Q: The target is the ECF RNA polymerase sigma factor SigW from Bacteroidota.

Target sequence: MLFRKSAAGSLLKDEELIRLYQQTKDSNYVGELYRRYTHLVYGVCLKYLKDPEESKDAVMQIFEQLLGVLKKQEVTSFNNWLHVLTRNYCLMQLRAVKTKDEKVKALARNGLLTEAAPDEEFPEIILEAKIENLEKGLAQIPAEQRQCVELFYLHRKSYKEIAEITGFDLNKIKSYIQNGKRNLKIYLDRQHD

Starting minibinder: SRERLIRLIRRVFRRMKRIKNLSKEDRRFIAQFYFDRLKELAGEDYEELVPKFKLLIDVEFLS

Computed backbone of the complex, before any changes:
Amino acid sequence: MLFRKSAAGSLLKDEELIRLYQQTKDSNYVGELYRRYTHLVYGVCLKYLKDPEESKDAVMQIFEQLLGVLKKQEVTSFNNWLHVLTRNYCLMQLRAVKTKDEKVKALARNGLLTEAAPDEEFPEIILEAKIENLEKGLAQIPAEQRQCVELFYLHRKSYKEIAEITGFDLNKIKSYIQNGKRNLKIYLDRQHD
Amino acid sequence: SRERLIRLIRRVFRRMKRIKNLSKEDRRFIAQFYFDRLKELAGEDYEELVPKFKLLIDVEFLS
């Protein structure tokens, strides 16, 4: 589930949620705003971008941006403000695509074959290496930690289910998962060298 | 669908790197947007990749 539902949070006005977010830095308040407005933002994105997948990506990026913007922004009408923000985001995306296309056409017309400089690309082979290193790291951590991490993350078992499978108590399971992740991070950091 | 999945995975890594300066809670909030989308794109064909990727992101960026 993306965000926790809260009966108290669902009764608060948008501006009250924003003020609470600013005071506490608790992102659940922005999560309530996301729940309220995700369909409106998606609809606006779809209107401009005309691509359901690009629109879903835009919704994610817009709400990611809100975490930073809402920390300092005074907002008197969140609905209207969010609509304007979303529209401007979509127009900037469309403008960026057009400029890139125009640049490619100009280079081709002048007899220059364009090899656009590679942007910061994350090649598929790098992803495969990262997953391989994760699997190697799992094999090197203590057996109880590996078992709990695998059950929790890879087999999607709850703590209660892990306790039933392993016989470990809940505090040990939490400790094994926490320590297992810490040991995995140490292993993976060494692979970056 | 594989191409879309890999493209989203690449986006997640780029975003998580950009937001390292944010709090752990904010990084987890942002990552959750991406995890739900990844599960949708993976379907049954890549069902086992998503949990491995979630663990990788948790370890690298959310610990």
């Amino acid at each position: 589930m993306l965000f926790r539902k809260s009966a108290a949070g669902s009764l608060l006005k948008d501006e009250e949620l924003i003020r609470l977010y600013q005071q506490t830095k608790d992102s659940n308040y922005v999560g309530e705003l996301y729940r309220r407005y995700t369909h409106l933002v998606y609809g606006v994105c779809l209107k401009y971008l005309k691509d359901p997948e690009e629109s879903k990506d835009a919704v994610m990026q817009i709400f990611e941006q809100l975490l930073g913007v809402l920390k300092k922004q005074e907002v008197t009408s969140f609905n209207n403000w969010l609509h304007v923000l979303t529209r401007n985001y979509c127009l900037m995306q469309l403008r960026a695509v057009k400029t890139k296309d125009e640049k490619v056409k100009a280079l081709a017309r002048n007899g220059l074959l364009t090899e656009a400089a590679p942007d910061e690309e994350f090649p598929e082979i790098i992803l495969e290496a990262k997953i391989e290193n994760l699997e190697k790291g799992l094999a090197q951590i203590p057996a109880e930690q590996r078992q709990c991490v695998e059950l929790f993350y890879l087999h999607r078992k709850s703590y209660k289910e892990i306790a039933e499978i392993t016989g470990f108590d809940l505090n040990k399971i939490k400790s094994y998962i926490q320590n297992g992740k810490r040991n995995l991070k140490i292993y993976l950091d060494r692979q970056h060298d | 669908s594989r191409e879309r999945l890999i493209r989203l995975i690449r986006r997640v890594f780029r975003r998580m790197k950009r937001i390292k300066n944010l709090s752990k809670e904010d990084r987890r909030f942002i990552a959750q947007f991406y995890f739900d989308r990844l599960k949708e794109l993976a379907g049954e064909d890549y069902e086992e990749l998503v949990p491995k990727f979630k663990l990788l992101i948790d370890v690298e960026f959310l610990s």

All structures and binding outcomes here are computed predictions, not laboratory measurements.

What does R37N, in the binder's second helix, do?

A: Predicted affinity decreases, so the starting design remains the working design. Arg37 forms a salt bridge with the target's Glu53 and lies against Lys56 and Met60. The short, neutral asparagine keeps only Met60. Lost reach and charge may contribute, but contacts also shift elsewhere, with binder Arg7 taking over Glu53, so the cause is uncertain.

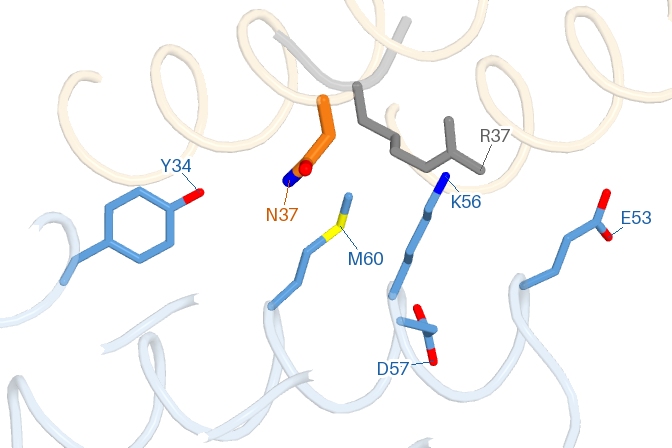
R37N near target Glu53, Lys56 and Met60, with the old side chain gray, the new one orange and target residues blue. The close-ups each come from a single predicted structure, whose polar contacts are dashed; a bond that most other predictions lack is treated as absent in the text.

Q: What about I6L in the first helix together with P51N in the third?

A: Predicted affinity increases, and this candidate becomes the working design. Leu6, like the isoleucine before it, only grazes the target's Glu124 and Leu127. Pro51 rests against target Leu154; Asn51 keeps that contact, adds a hydrogen bond to the Leu154 backbone and reaches Arg156. An amide can donate a hydrogen bond where proline cannot, which is a plausible explanation, though the paired mutations share the credit.

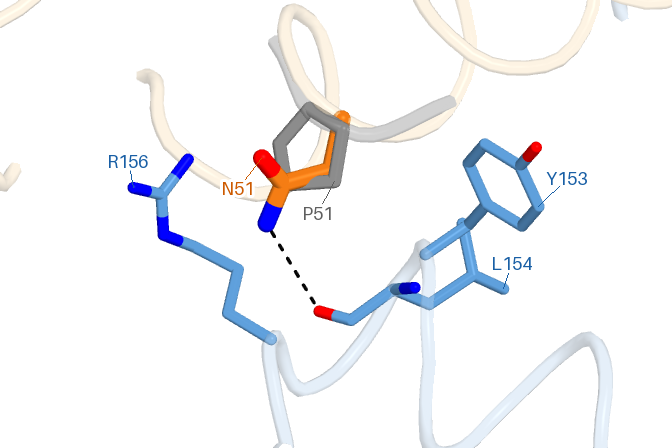
P51N beside target Tyr153, Leu154 and Arg156.

Q: How do K52F and L55Y, both in the third helix, fare?

A: There is a large decrease in predicted affinity, and neither is kept. In the working design, Lys52 lies against the target's Ile131 and pairs with Glu135, while Leu55 nestles among Leu134, Leu138, Val149, Tyr153 and Leu184. The candidate has no reliable predicted binding arrangement, so its contacts cannot be read. Removing a charge and crowding a hydrophobic pocket are both possible causes.

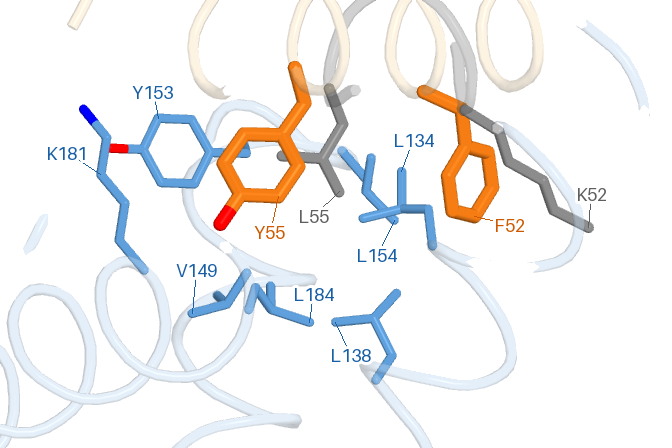
L55Y and K52F with target residues including Leu134, Leu138, Val149 and Tyr153.

Q: And E40W, in the second helix?

A: Predicted affinity stays about the same, and the working design keeps Glu40. The glutamate forms a salt bridge with the target's Lys56, which tryptophan merely brushes. That ion pair appears dispensable, and the large ring finds no surface to settle on.

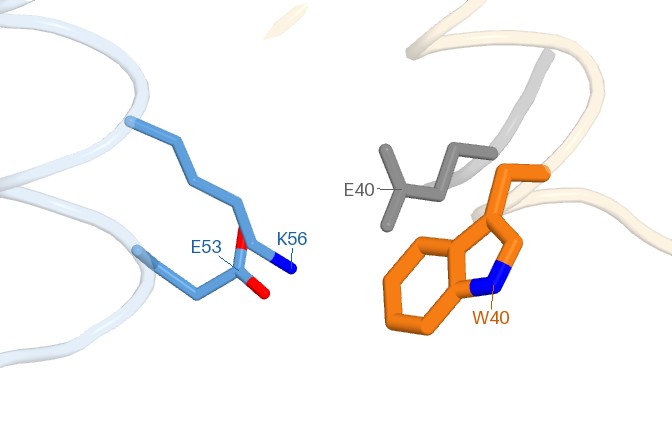
E40W near target Glu53 and Lys56.

Q: What happens with L55Y alone?

A: Predicted affinity decreases sharply, so Leu55 stays. Tyrosine still touches the target's Leu134, Tyr153 and Leu184, but loses Leu138 and Val149. The binder's first helix also rearranges its contacts, with Arg10 and Phe13 leaving target Phe122 for Leu127. The pocket probably suits a compact aliphatic side chain better than a long ring with a polar tip. This mutation could account for the earlier drop with K52F, whose own effect remains unknown.

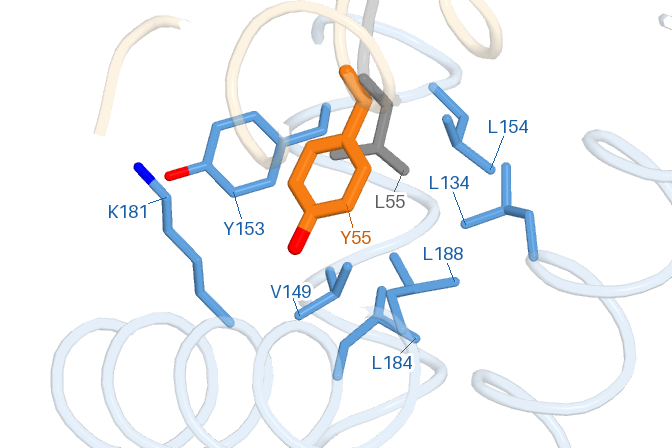
L55Y among target Leu134, Val149, Tyr153 and Leu184.

Q: What comes of pairing L6F with E25Q, in the second helix?

A: The pair leaves predicted affinity essentially unchanged and is not carried forward. Phe6 packs against the target's Glu124 and Leu127, which leucine only skims. Binder Glu25 lightly touches target Ser27, and glutamine makes similarly faint contact with Lys25, Asp26 and Ser27. The fuller packing at position 6 brings no evident benefit in this combination.

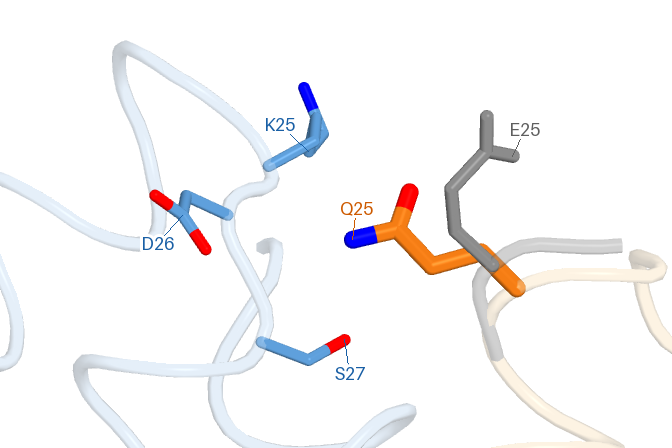
E25Q beside target Lys25, Asp26 and Ser27.

Q: How about R37K with L41K, both in the second helix?

A: No clear change in predicted affinity results, so the working design stands. Lys37 gives up the arginine's salt bridge to target Glu53 and its contact with Lys56, while binder position 41 has no lasting contact as either leucine or lysine. Elsewhere, binder Arg2 gains a salt bridge with target Glu128, and binder Asp58 loses one with Lys181. The Glu53 pairing thus seems expendable, and its loss is probably not the whole explanation for R37N.

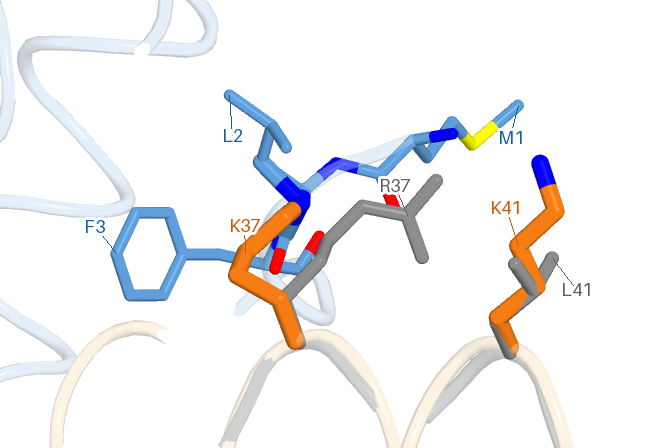
R37K and L41K near target Met1, Leu2 and Phe3, with the old binder laid onto the new pose.

Q: What does R15Y do in the first helix?

A: Predicted affinity holds roughly level, and Arg15 is retained. Arginine lies against the target's Gln61 and forms a salt bridge with Glu64, whereas tyrosine packs against Met60 and Glu64. Some second-helix contacts disappear too, including the bridge from binder Asp26 to target Lys71. Aromatic packing may roughly make up for the lost charge pairing.

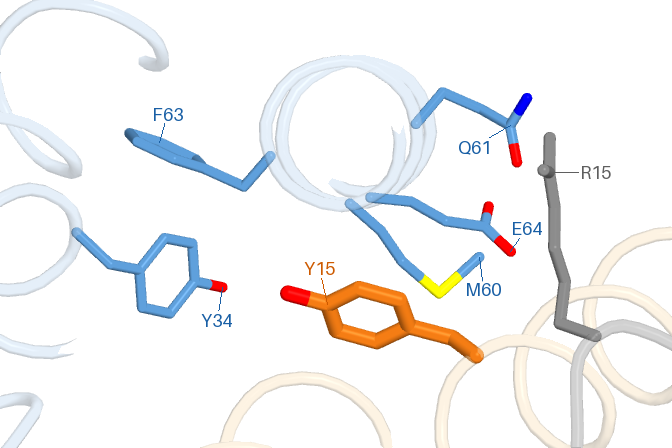
R15Y near target Met60, Gln61 and Glu64.

Q: And its neighbor, with R14K?

A: This makes little difference to predicted affinity and is not adopted. Arg14 just grazes Glu121 and Phe122 in a target loop, while lysine forms a salt bridge with Asp119. A positive charge suits this acidic stretch, but an ion pair on a loop may gain little when water competes for both partners.

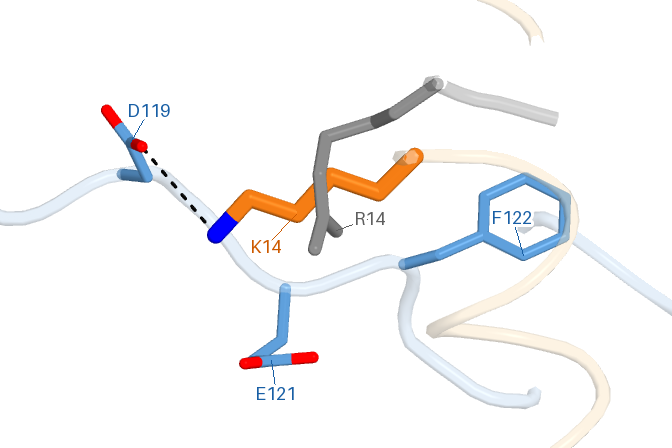
R14K beside target Asp119, Glu121 and Phe122.

Q: What is the effect of F35H, in the second helix?

A: It increases predicted affinity, and His35 joins Leu6 and Asn51 in the working design. Neither phenylalanine nor histidine makes steady contact with the target here, so direct contacts do not explain the gain. Elsewhere, binder Asn51 adds a hydrogen bond to target Arg156, and binder Lys54 settles against Tyr153. The salt bridges from binder Arg37 to Glu53 and from binder Asp58 to Lys181 vanish. The smaller, more polar ring might alter how the helices sit, but very similar contact changes accompany R37K with L41K and bring no gain.

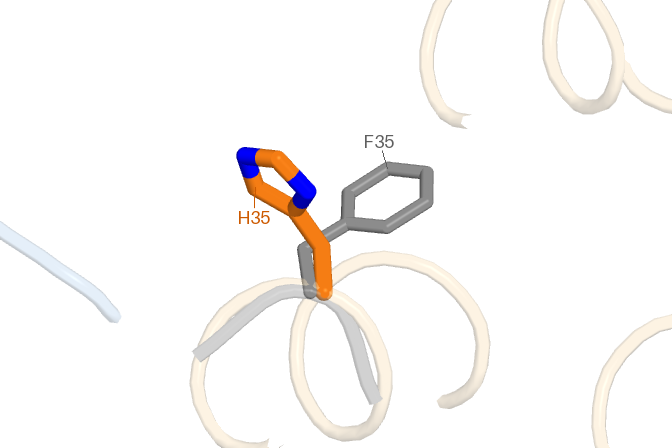
F35H, with no target residue close enough to be drawn.

Q: What about Q32G, in the same helix?

A: Predicted affinity barely moves, so Gln32 stays. In the working design the glutamine has no persistent target contact, and glycine only skirts the target's Leu2. The side chain seems to contribute little to the interface, although glycine generally makes a helix less stable.

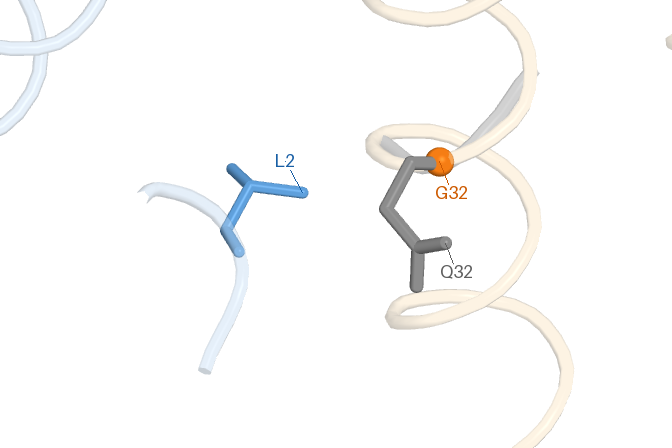
Q32G near target Leu2.

Q: How does E25S fare?

A: Predicted affinity is much as before, and the mutation is set aside. In the current working design, binder Glu25 sits near the target's Asp26, bringing negative charges together. Serine removes that pairing and lightly touches target Ser27. Any repulsion is probably too weak to matter.

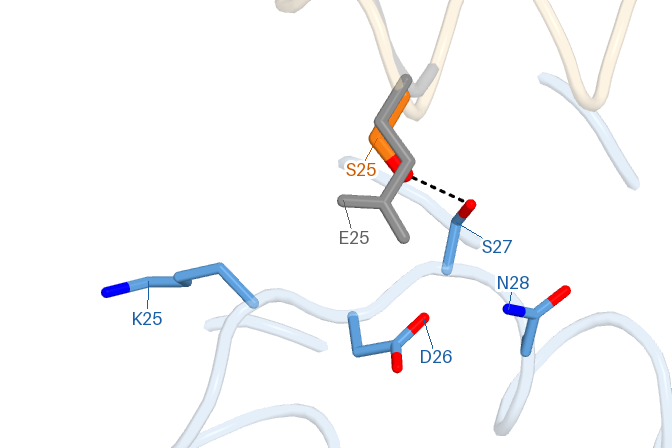
E25S beside target Lys25, Asp26, Ser27 and Asn28.

Q: What happens with L6E?

A: There is no appreciable shift in predicted affinity, and Leu6 remains. Leucine now packs against the target's Glu124; glutamate loses that contact and sits near the like-charged Glu128. Binder Arg15 also switches its salt bridge from target Glu64 to Asp57. That even an acid is tolerated beside this acidic patch suggests position 6 carries little of the interface.

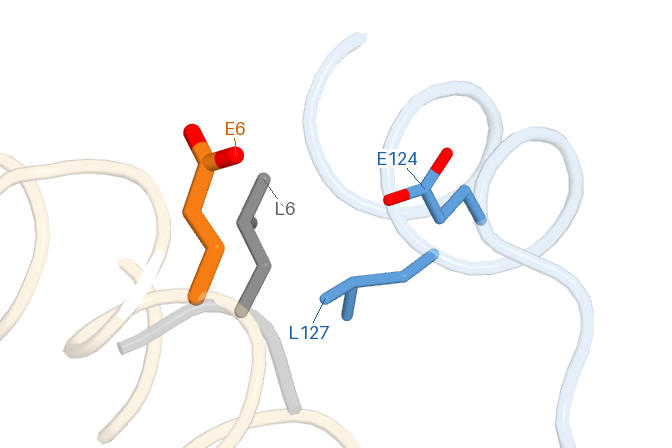
L6E near target Glu124 and Leu127.

Q: And E25S combined with K39L, also in the second helix?

A: Together they leave predicted affinity about where it is, and neither is kept. Ser25 is no longer near enough to contact the target steadily. Binder Lys39 sits close to the positively charged target Arg156, and leucine replaces that proximity with packing. However, binder Asn51 loses its hydrogen bond to Arg156, so one interaction may simply be traded for another.

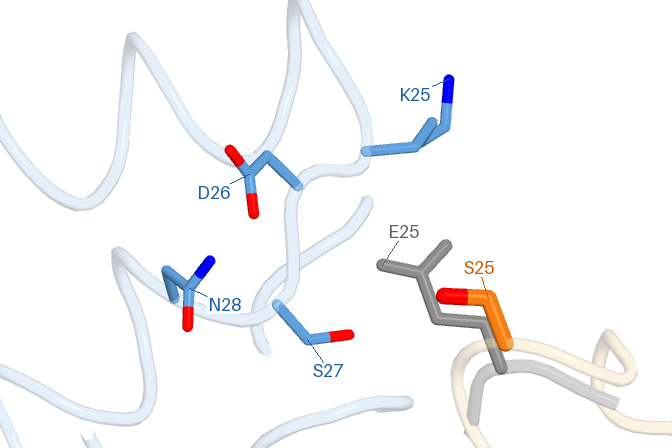
E25S with target Lys25, Asp26, Ser27 and Asn28.

Q: What does D26E do in the second helix?

A: Predicted affinity is effectively the same, so the binder keeps Asp26. Aspartate forms a salt bridge with the target's Lys71, while the longer glutamate holds no steady contact despite having the same charge. This ion pair looks optional, as the R15Y candidate also suggests.

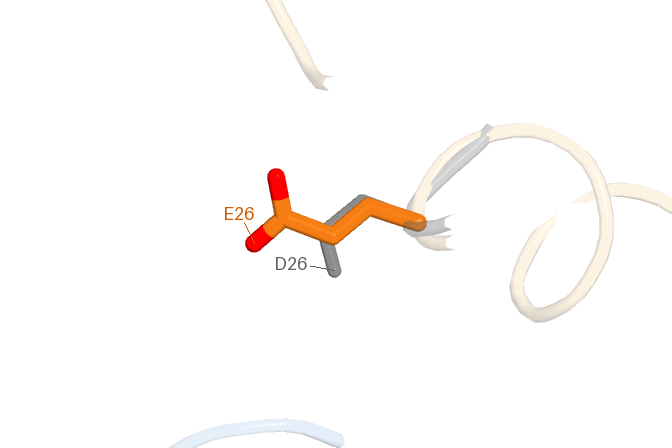
D26E with the old binder laid onto the new pose and no target residue close enough to be drawn.

Q: How about Y34D in the second helix with K52A in the third?

A: Predicted affinity decreases greatly, and both are discarded. Binder Tyr34 packs against the target's Met60 and donates a hydrogen bond to Glu64, while Lys52 lies along Ile131 and pairs with Glu135. No dependable complex is predicted for the candidate. Aspartate would remove the ring and bring a negative charge toward Glu64, and alanine would lack lysine's reach and charge. Either mutation, or both, could be responsible.

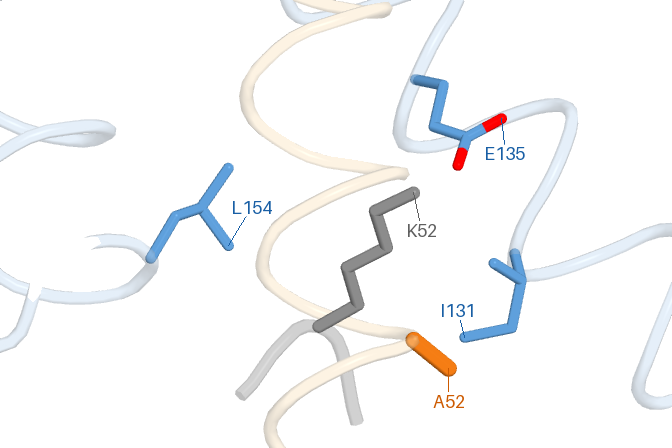
K52A near target Ile131, Glu135 and Leu154, with the variant laid onto the earlier design's pose.

Q: Which design comes out best overall?

A: The working design with I6L, F35H and P51N, which has higher predicted affinity than the start and a confidently modelled interface.

Final sequence: SRERLLRLIRRVFRRMKRIKNLSKEDRRFIAQFYHDRLKELAGEDYEELVNKFKLLIDVEFLS

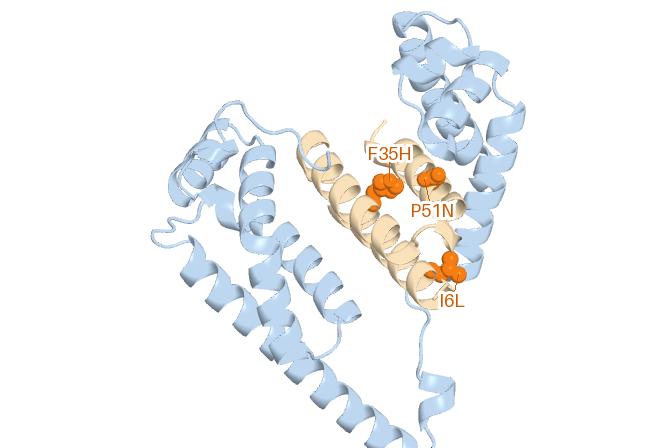
The whole final complex, with the target pale blue, the binder pale orange and the side chains that differ from the start as orange spheres.

Q: What does this target want from a binder?

A: The predictions favor a compact hydrophobic side chain at binder position 55, where leucine fits among the target's Leu134, Val149, Tyr153 and Leu184. Tyrosine there is the clearest single thing to avoid. Nearby, they favor keeping the hydrogen-bonding Asn51, which engages target Leu154 and Arg156, though its gain comes jointly with I6L. They also favor histidine over phenylalanine at binder position 35, for unclear reasons.

Binder Tyr34 offers a ring for target Met60 and a hydroxyl for Glu64, and binder Lys52 offers a long, positive side chain for Ile131 and Glu135. Both are worth preserving, although neither is changed alone. Further modelled packing, not probed by mutation, comes from binder Phe13 on target Phe122, binder Phe29 and Ile30 on Leu67, binder Phe33 on Met60, and binder Val59 on Leu184.

Binder positions 6, 14, 15, 25, 26, 32 and 40 tolerate the substitutions tried, while asparagine at 37 is disfavored. Gaining or losing an individual salt bridge often leaves predicted affinity unchanged, so the predictions favor protecting the hydrophobic fit and its neighboring polar contacts over adding more charge pairs.